# Mutational analysis of an antibody Fv against Sm D2

The target is small nuclear ribonucleoprotein Sm D2.

Target sequence: MTATRNHSQVLINCRNNRKLLARVKAFDRHCNMVLENVKEMWTEKSGKDGKKGVNKDRFISKMFLRGDSVILVLLS

Starting Fv, numbered sequentially along each chain: VH: QVQLVQSGAEVKKPGASVKVSCKAFGYIFLLHEMHWVRQAPGQGLEWVGWIEPMNGDTRYAQKFQGRVTMTRDTSISTAYMELSRLRSDDTAVYYCARANTLYNYALDSWGQGTMVTVSS VL: DIQMTQSPSSVSASVGDRVTIACQASQYVEKDLNWYQQRPGKAPQLLIYAASNLQSGVPSRFSGSGSGTDFTLTINSLQPEDFATYYCQQDEYYPWTFGGGTKLEIK

Structure prediction before any mutation:
């Protein structure tokens, strides 16, 4: 797994409808990643027709992300 | 400093289409819904719809369904609204406006507006 | 669609006055009510979100209150730059809908 210098911040779109704003500490050729200072963001449906969704987030200090969960990685 | 810069004014004939652009600066374009709101001369504000830039999902007000298409180009942080089969009552200023979807859906930054005039 | 009814449609007041603008939703919208200011020839600007929260950079003389269907925007100690049209808007149910506006004129 390749380590990164300065731990660049990226935005990751995942298959479970979660967005991750995080610093990439390391990655490999399969896009498996060690992430730091992760802000995980998603929208929960309200259950009522026509009602707006509720935006949620949480912070994760460090996580491993499997490459097969990644749709898109965007450099910020 | 959040800034939304829109394309210039347009004059169209009935039956034509118009495509308005909105370029975003000063924030992560992909994290915020982009909304479109119009205002006919001397009138109030009317919501047209939104696009979620990350995945391209849209929602339109029913009265525009079938005539409006919202798109984006993530590489240049730009949203577009295209309105087809124009009528004289589509004459309005068209605003793009950013929603702060992390904390609320309020429209916290607005473009300068694009005047679209539809006349025969 | 949720109808937003503003009153009054216009108001004339003097610098230093207290002005109150009412907004009524046709259905329950909890606290999902925003207020915007539009100066002549300019785009709207957000003043209040979620009924009572002051947007960053907005003077403290502006305040909002209400929940459910009845909402109020109050401007204390009216200033010359407050000459504008004010709109309420609900963001609970699609489509987002705006009130008809209240034009504030300085005497």

All structures and outcomes below are computed predictions, and none has been checked by experiment.

## Mutant 1

VH leucine 30, which rests against target Leu11 and Leu74, changes to valine, and VL aspartate 91, salt-bridged to target Lys52, to glycine. Predicted binding is much weaker than for the starting design, the first incumbent. The complex cannot be modelled reliably, but losing the charge pair is a plausible cause.

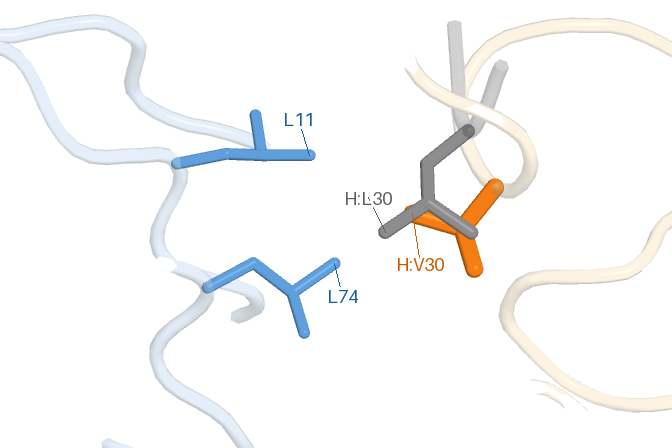
VH leucine 30 to valine beside target Leu11 and Leu74, with the old side chain gray, the new orange and the target blue. Each close-up shows one of several predicted models, with close polar atoms joined by dashes; a bond that most other predictions lack is treated as absent in the text.

## Mutant 2

VH leucine 31, touching target Leu11 and Met41, changes to glutamine. In VL, acids paired with target Lys51 or Lys52 are replaced: glutamate 30 to glutamine, aspartate 91 to glycine and glutamate 92 to valine. The mutant ranks far worse. Its placement is uncertain, perhaps because less negative charge remains to attract the lysine-rich loop.

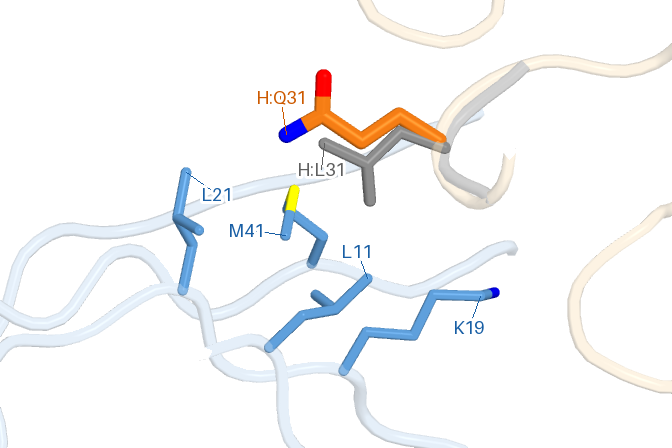
VH leucine 31 to glutamine, overlaid on the incumbent's pose, near target Leu11 and Met41.

## Mutant 3

VH leucine 30 to isoleucine, beside target Leu11 and Leu74, accompanies VL glutamate 92 to tyrosine, at a salt bridge with target Lys51. The result is a predicted loss. No dependable structure emerges, although tyrosine cannot supply the lost charge.

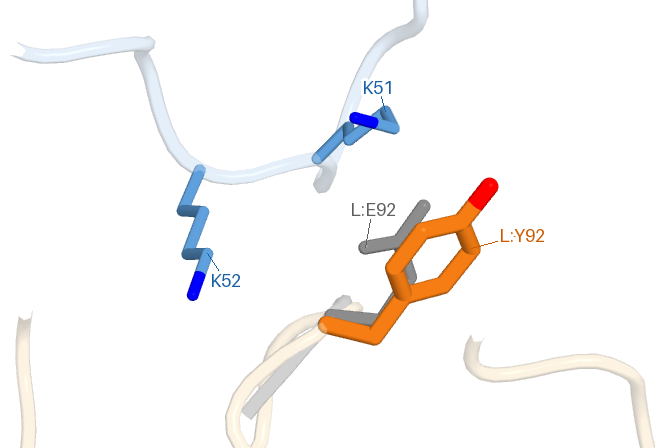
VL glutamate 92 to tyrosine, with target Lys51 and Lys52.

## Mutant 4

VL glutamate 92 to tyrosine recurs, with VL tyrosine 94 to threonine. Tyr94 lies against target Lys52 and hydrogen-bonds to Gly50, backbone to backbone. The pair comes out far behind in the prediction. Its contacts are unresolved, but removing the ring may compound the missing salt bridge.

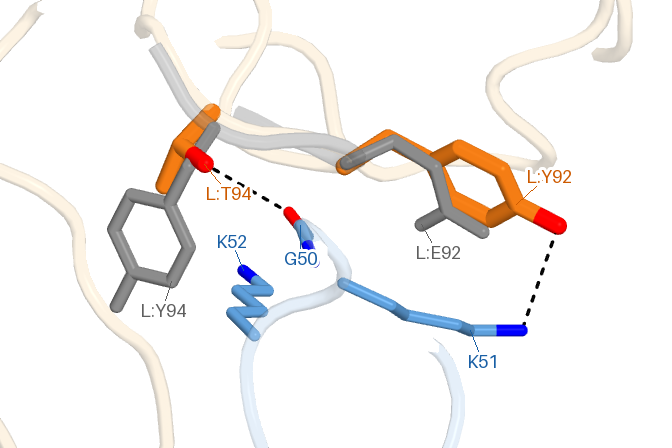
VL glutamate 92 to tyrosine and tyrosine 94 to threonine, with target Gly50, Lys51 and Lys52.

## Mutant 5

The same loop-contacting VL residues change, glutamate 92 to tyrosine and tyrosine 94 to isoleucine. Again the predicted loss is large. With no reliable geometry, this only hints that an aliphatic side chain cannot replace the ring.

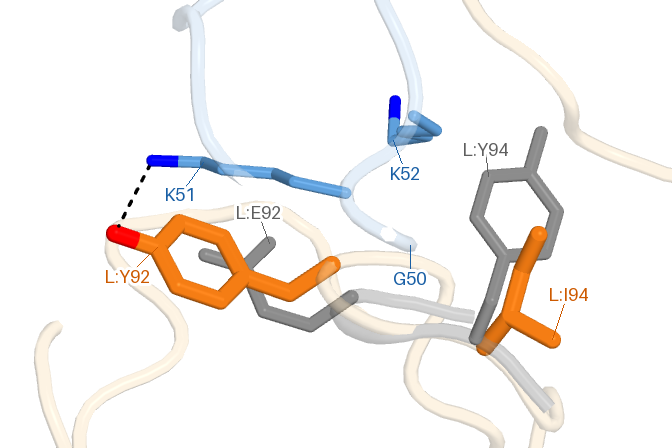
VL glutamate 92 to tyrosine and tyrosine 94 to isoleucine, with target Gly50, Lys51 and Lys52.

## Mutant 6

VH leucine 102, touching target Met41, changes to serine, and VL glutamate 92, paired with target Lys51, to aspartate. The mutant ranks better and becomes the incumbent. Ser102 makes no lasting contact, Asp92 keeps the salt bridge and a backbone bond to target Lys52, and VL Tyr93 now meets target Gly50. Conserved charge probably preserves loop recognition, but neither mutation can be credited alone.

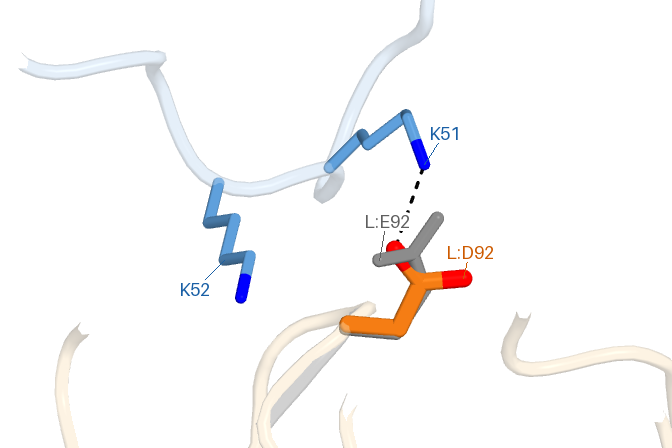
VL glutamate 92 to aspartate, with target Lys51 and Lys52.

## Mutant 7

VH isoleucine 28, against target Leu21, changes to leucine, as does the non-contacting VH proline 53. Along target Gly50 to Lys52, VL aspartate 92 changes to glutamate and tyrosine 94 to threonine. Predicted binding is far weaker. The Fv cannot be placed with confidence although position 92 stays acidic, which casts suspicion on the other mutations.

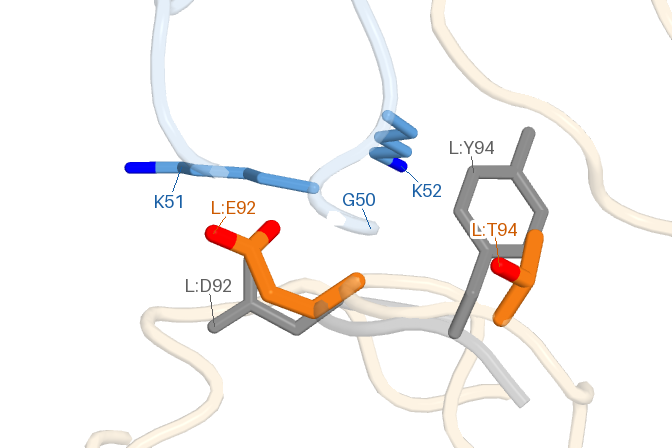
VL aspartate 92 to glutamate and tyrosine 94 to threonine, with target Gly50, Lys51 and Lys52.

## Mutant 8

The mutations all lie in VH: leucine 30 to glycine, glutamate 33 to lysine, glycine 56 to leucine and tyrosine 105 to glutamate. Leu30 touches target Leu11 and Leu74, and Tyr105 engages target Lys52, Gly53 and Asn55; the others lack stable contacts. A predicted gain makes this the incumbent.

Gly30 only grazes the target, Lys33 and Leu56 stay clear, and Glu105 retains just the Asn55 hydrogen bond. VH Ile28 gains target Leu11 and Ser76, and VH Met54 gains Leu72, while VL Asp32 loses its packing against Lys52. Less bulk at position 30 may let its neighbours settle closer.

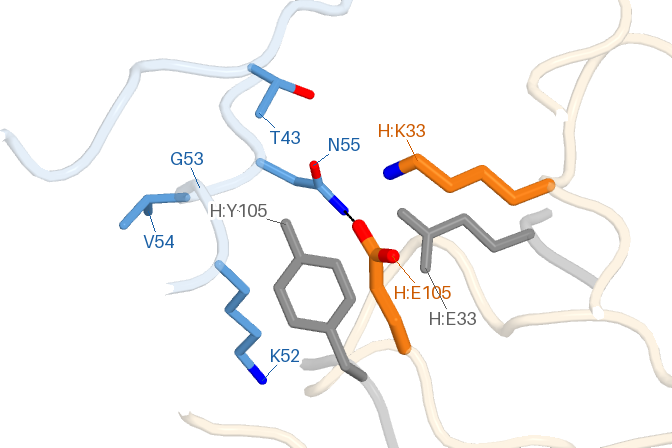
VH tyrosine 105 to glutamate and glutamate 33 to lysine, with target Thr43, Lys52 and Asn55.

## Mutant 9

VH glycine 30, skimming target Leu11, Lys19 and Leu74, changes to arginine, as does VL tyrosine 93, which covers target Gly50 and Lys51. This mutant ranks worse. Arg30 reaches Leu74, but VH Ile28 loses target Leu11 and VH Met54 loses Leu72. Arg93 keeps its packing yet approaches target Lys48, probably causing repulsion.

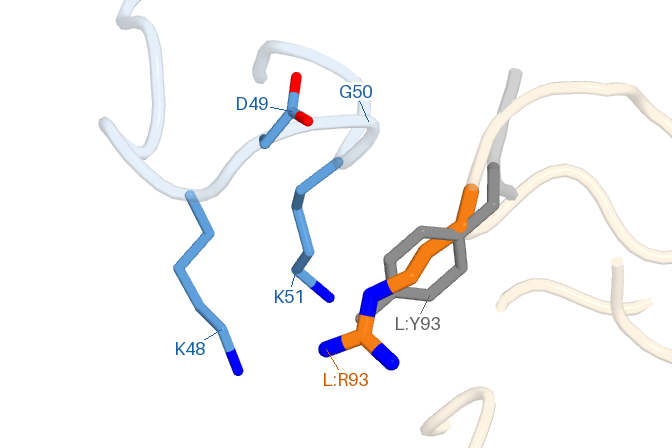
VL tyrosine 93 to arginine, with target Lys48, Gly50 and Lys51.

## Mutant 10

VH leucine 31, against target Leu11 and Met41, changes to isoleucine, and VL tyrosine 94, at target Gly50 and Lys52, to tryptophan. Predicted binding is essentially unchanged, so the incumbent stays. Both keep their contacts, with Ile31 adding a backbone hydrogen bond to target Lys19 and Trp94 packing against Gly50. Conservative replacements appear tolerated here.

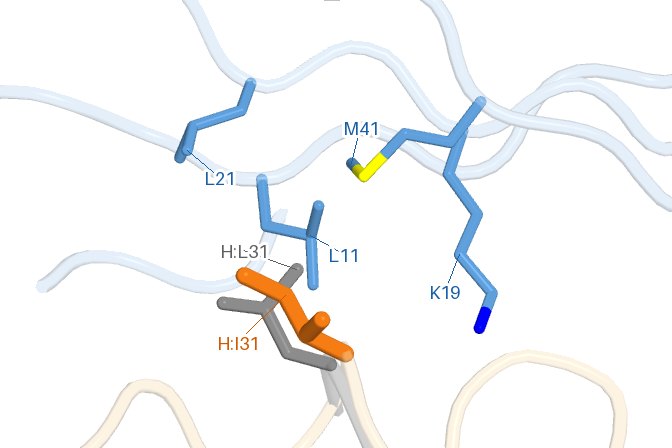
VH leucine 31 to isoleucine, with target Leu11, Lys19 and Met41.

## Mutant 11

VH asparagine 55, brushing target Asn13, changes to phenylalanine. Facing target Gly50 to Lys52, VL aspartate 91 changes to asparagine, aspartate 92 to glutamine and tyrosine 93 to aspartate. A large predicted loss follows. No trustworthy arrangement is found; presumably amides cannot replace the salt bridges, and the relocated acid does not compensate.

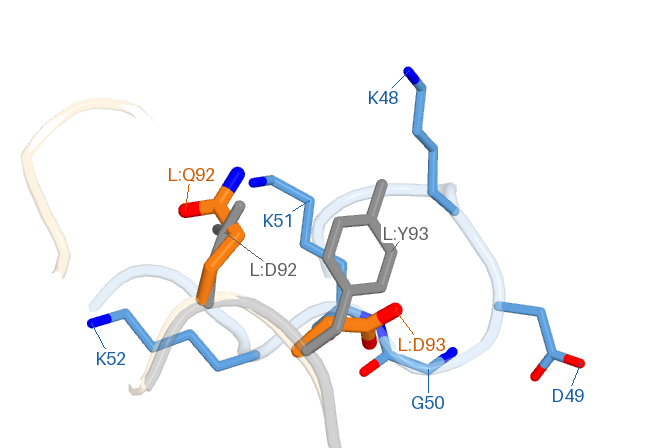
VL tyrosine 93 to aspartate and aspartate 92 to glutamine, overlaid on the incumbent's pose, with target Lys48 through Lys52.

## Mutant 12

VH glycine 30 to leucine and asparagine 55 to aspartate alter glancing contacts with the target's strands. VL aspartate 92 to glutamate and tyrosine 94 to threonine alter partners of its loop. The mutant falls far behind in the prediction. Leu30 regains target Leu11 and Leu74, while VH Ile28 and Met54 lose packing. Glu92 keeps the salt bridge, and Thr94 hydrogen-bonds to target Gly50 but leaves Lys52. Reduced packing at either site could be responsible.

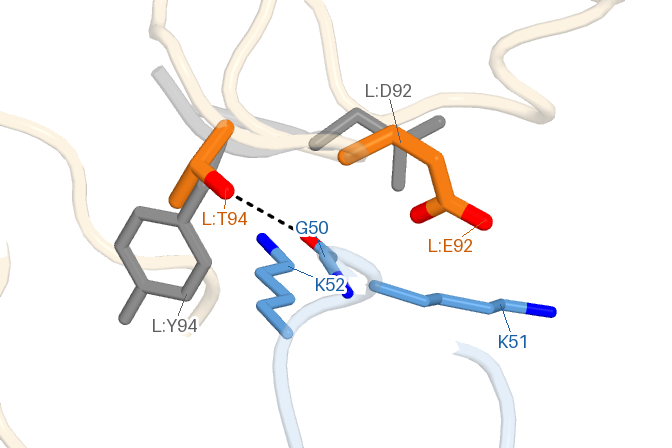
VL aspartate 92 to glutamate and tyrosine 94 to threonine, with target Gly50, Lys51 and Lys52.

## Mutant 13

VH asparagine 104, lightly touching target Lys52, changes to aspartate, and VL aspartate 92, paired with target Lys51, to glutamate. The mutant ranks about level and is not retained. Asp104 remains peripheral and Glu92 keeps the bridge, though VL Tyr93 loses target Gly50. Either acid seems to serve at position 92.

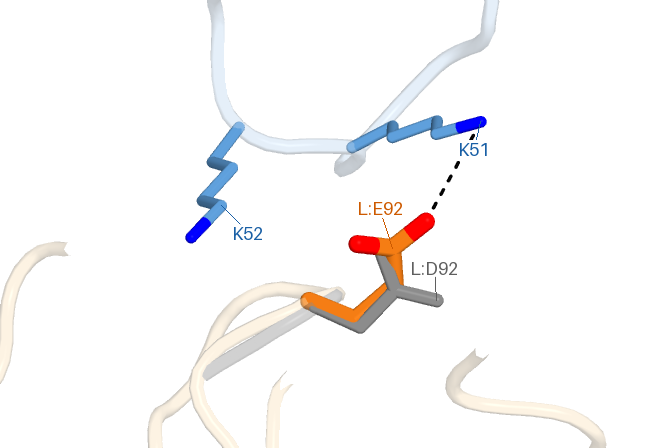
VL aspartate 92 to glutamate, with target Lys51 and Lys52.

## Mutant 14

VH glutamate 52, bridged to target Lys19, changes to aspartate, and VL tyrosine 94, against target Lys52, to isoleucine. VH leucine 56 to glycine and VL tryptophan 96 to serine affect residues without persistent contacts. Predicted binding is weaker. Asp52 keeps its bridge, but Ile94 loses Lys52, and VH Ile28 and Met54 lose target Leu11 and Leu72, respectively. These losses may outweigh Met54's new contact with target Ile12.

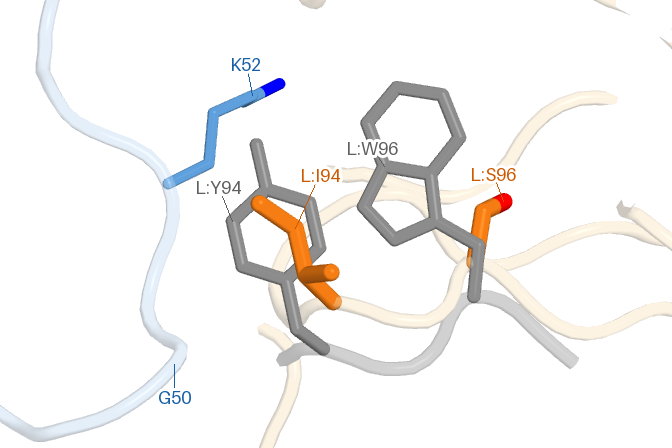
VL tyrosine 94 to isoleucine and tryptophan 96 to serine, with target Gly50 and Lys52.

## Mutant 15

In VH, glycine 30, near target Leu74, changes to leucine, and glutamate 105, bonded to target Asn55, to tyrosine. Lysine 33 to tyrosine and tyrosine 103 to lysine involve non-contacting VH residues. The combination ranks worse. Leu30 meets Leu74, Tyr105 lies against target Lys52 and Asn55 without the hydrogen bond, and VH Asn55 bonds to target Asn13. VH Ile28 and Met54 again lose packing, consistent with crowding at position 30.

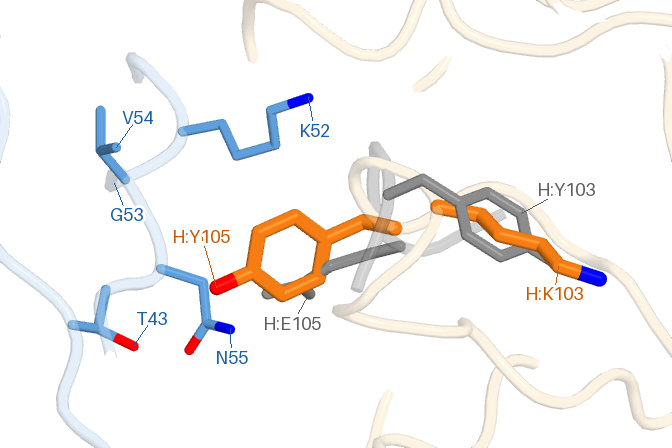
VH glutamate 105 to tyrosine and tyrosine 103 to lysine, with target Lys52 and Asn55.

## Mutant 16

VH aspartate 57 changes to glutamate and VH tyrosine 103 to lysine; neither original residue steadily contacts the target. The mutant comes out ahead in the prediction and becomes the incumbent. Glu57 just reaches target Lys45, and Lys103 stays clear. VH Glu105 now leans against target Lys52, while VL Tyr94 shifts its packing from Lys52 to Gly50. These contacts do not clearly explain the gain.

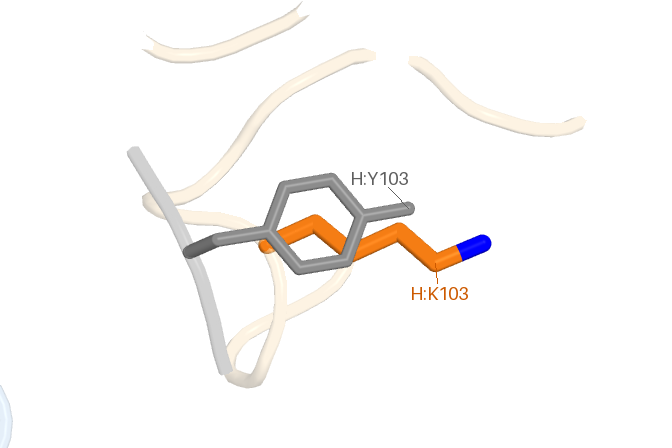
VH tyrosine 103 to lysine, with no target residue near enough to draw.

## The final design

Mutant 16 is the overall best, ranking far better than the start, with moderate confidence in its modelled interface. It accumulates the mutations of mutants 6, 8 and 16.

Final sequence: VH: QVQLVQSGAEVKKPGASVKVSCKAFGYIFGLHKMHWVRQAPGQGLEWVGWIEPMNLETRYAQKFQGRVTMTRDTSISTAYMELSRLRSDDTAVYYCARANTSKNEALDSWGQGTMVTVSS VL: DIQMTQSPSSVSASVGDRVTIACQASQYVEKDLNWYQQRPGKAPQLLIYAASNLQSGVPSRFSGSGSGTDFTLTINSLQPEDFATYYCQQDDYYPWTFGGGTKLEIK

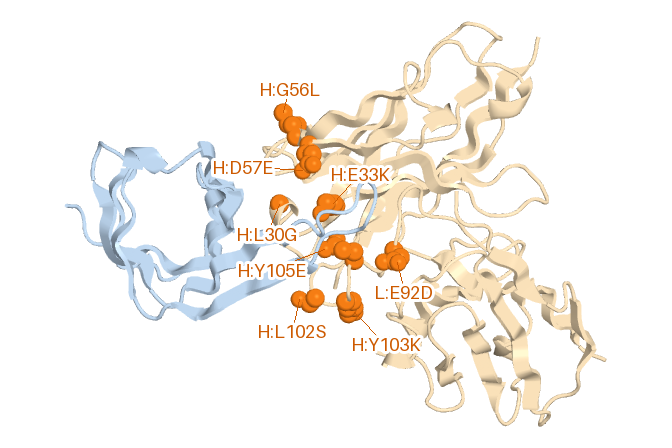
The final complex, with the target pale blue, the Fv pale orange and mutated side chains as orange spheres.

## What the predictions favor

At the target's loop, the predictions favor acids: VL Glu30 and either acid at VL position 92 for Lys51, and VL Asp32 and Asp91 for Lys52. Aromatic residues at VL positions 93 and 94 lie along this loop, and VH Glu105 hydrogen-bonds to nearby target Asn55.

On the strands, they favor hydrophobic VH residues at positions 28, 31 and 54, covering target Leu11, Met41, Leu72 and Leu74. VH Glu52 pairs with target Lys19, and glycine at VH position 30 appears to leave room for close packing.

Changes to avoid are neutralizing VL position 91 or 92, placing positive charge at VL 93, removing the ring at VL 94 and restoring bulk at VH 30. Because every mutant combines mutations, each of these preferences remains an inference.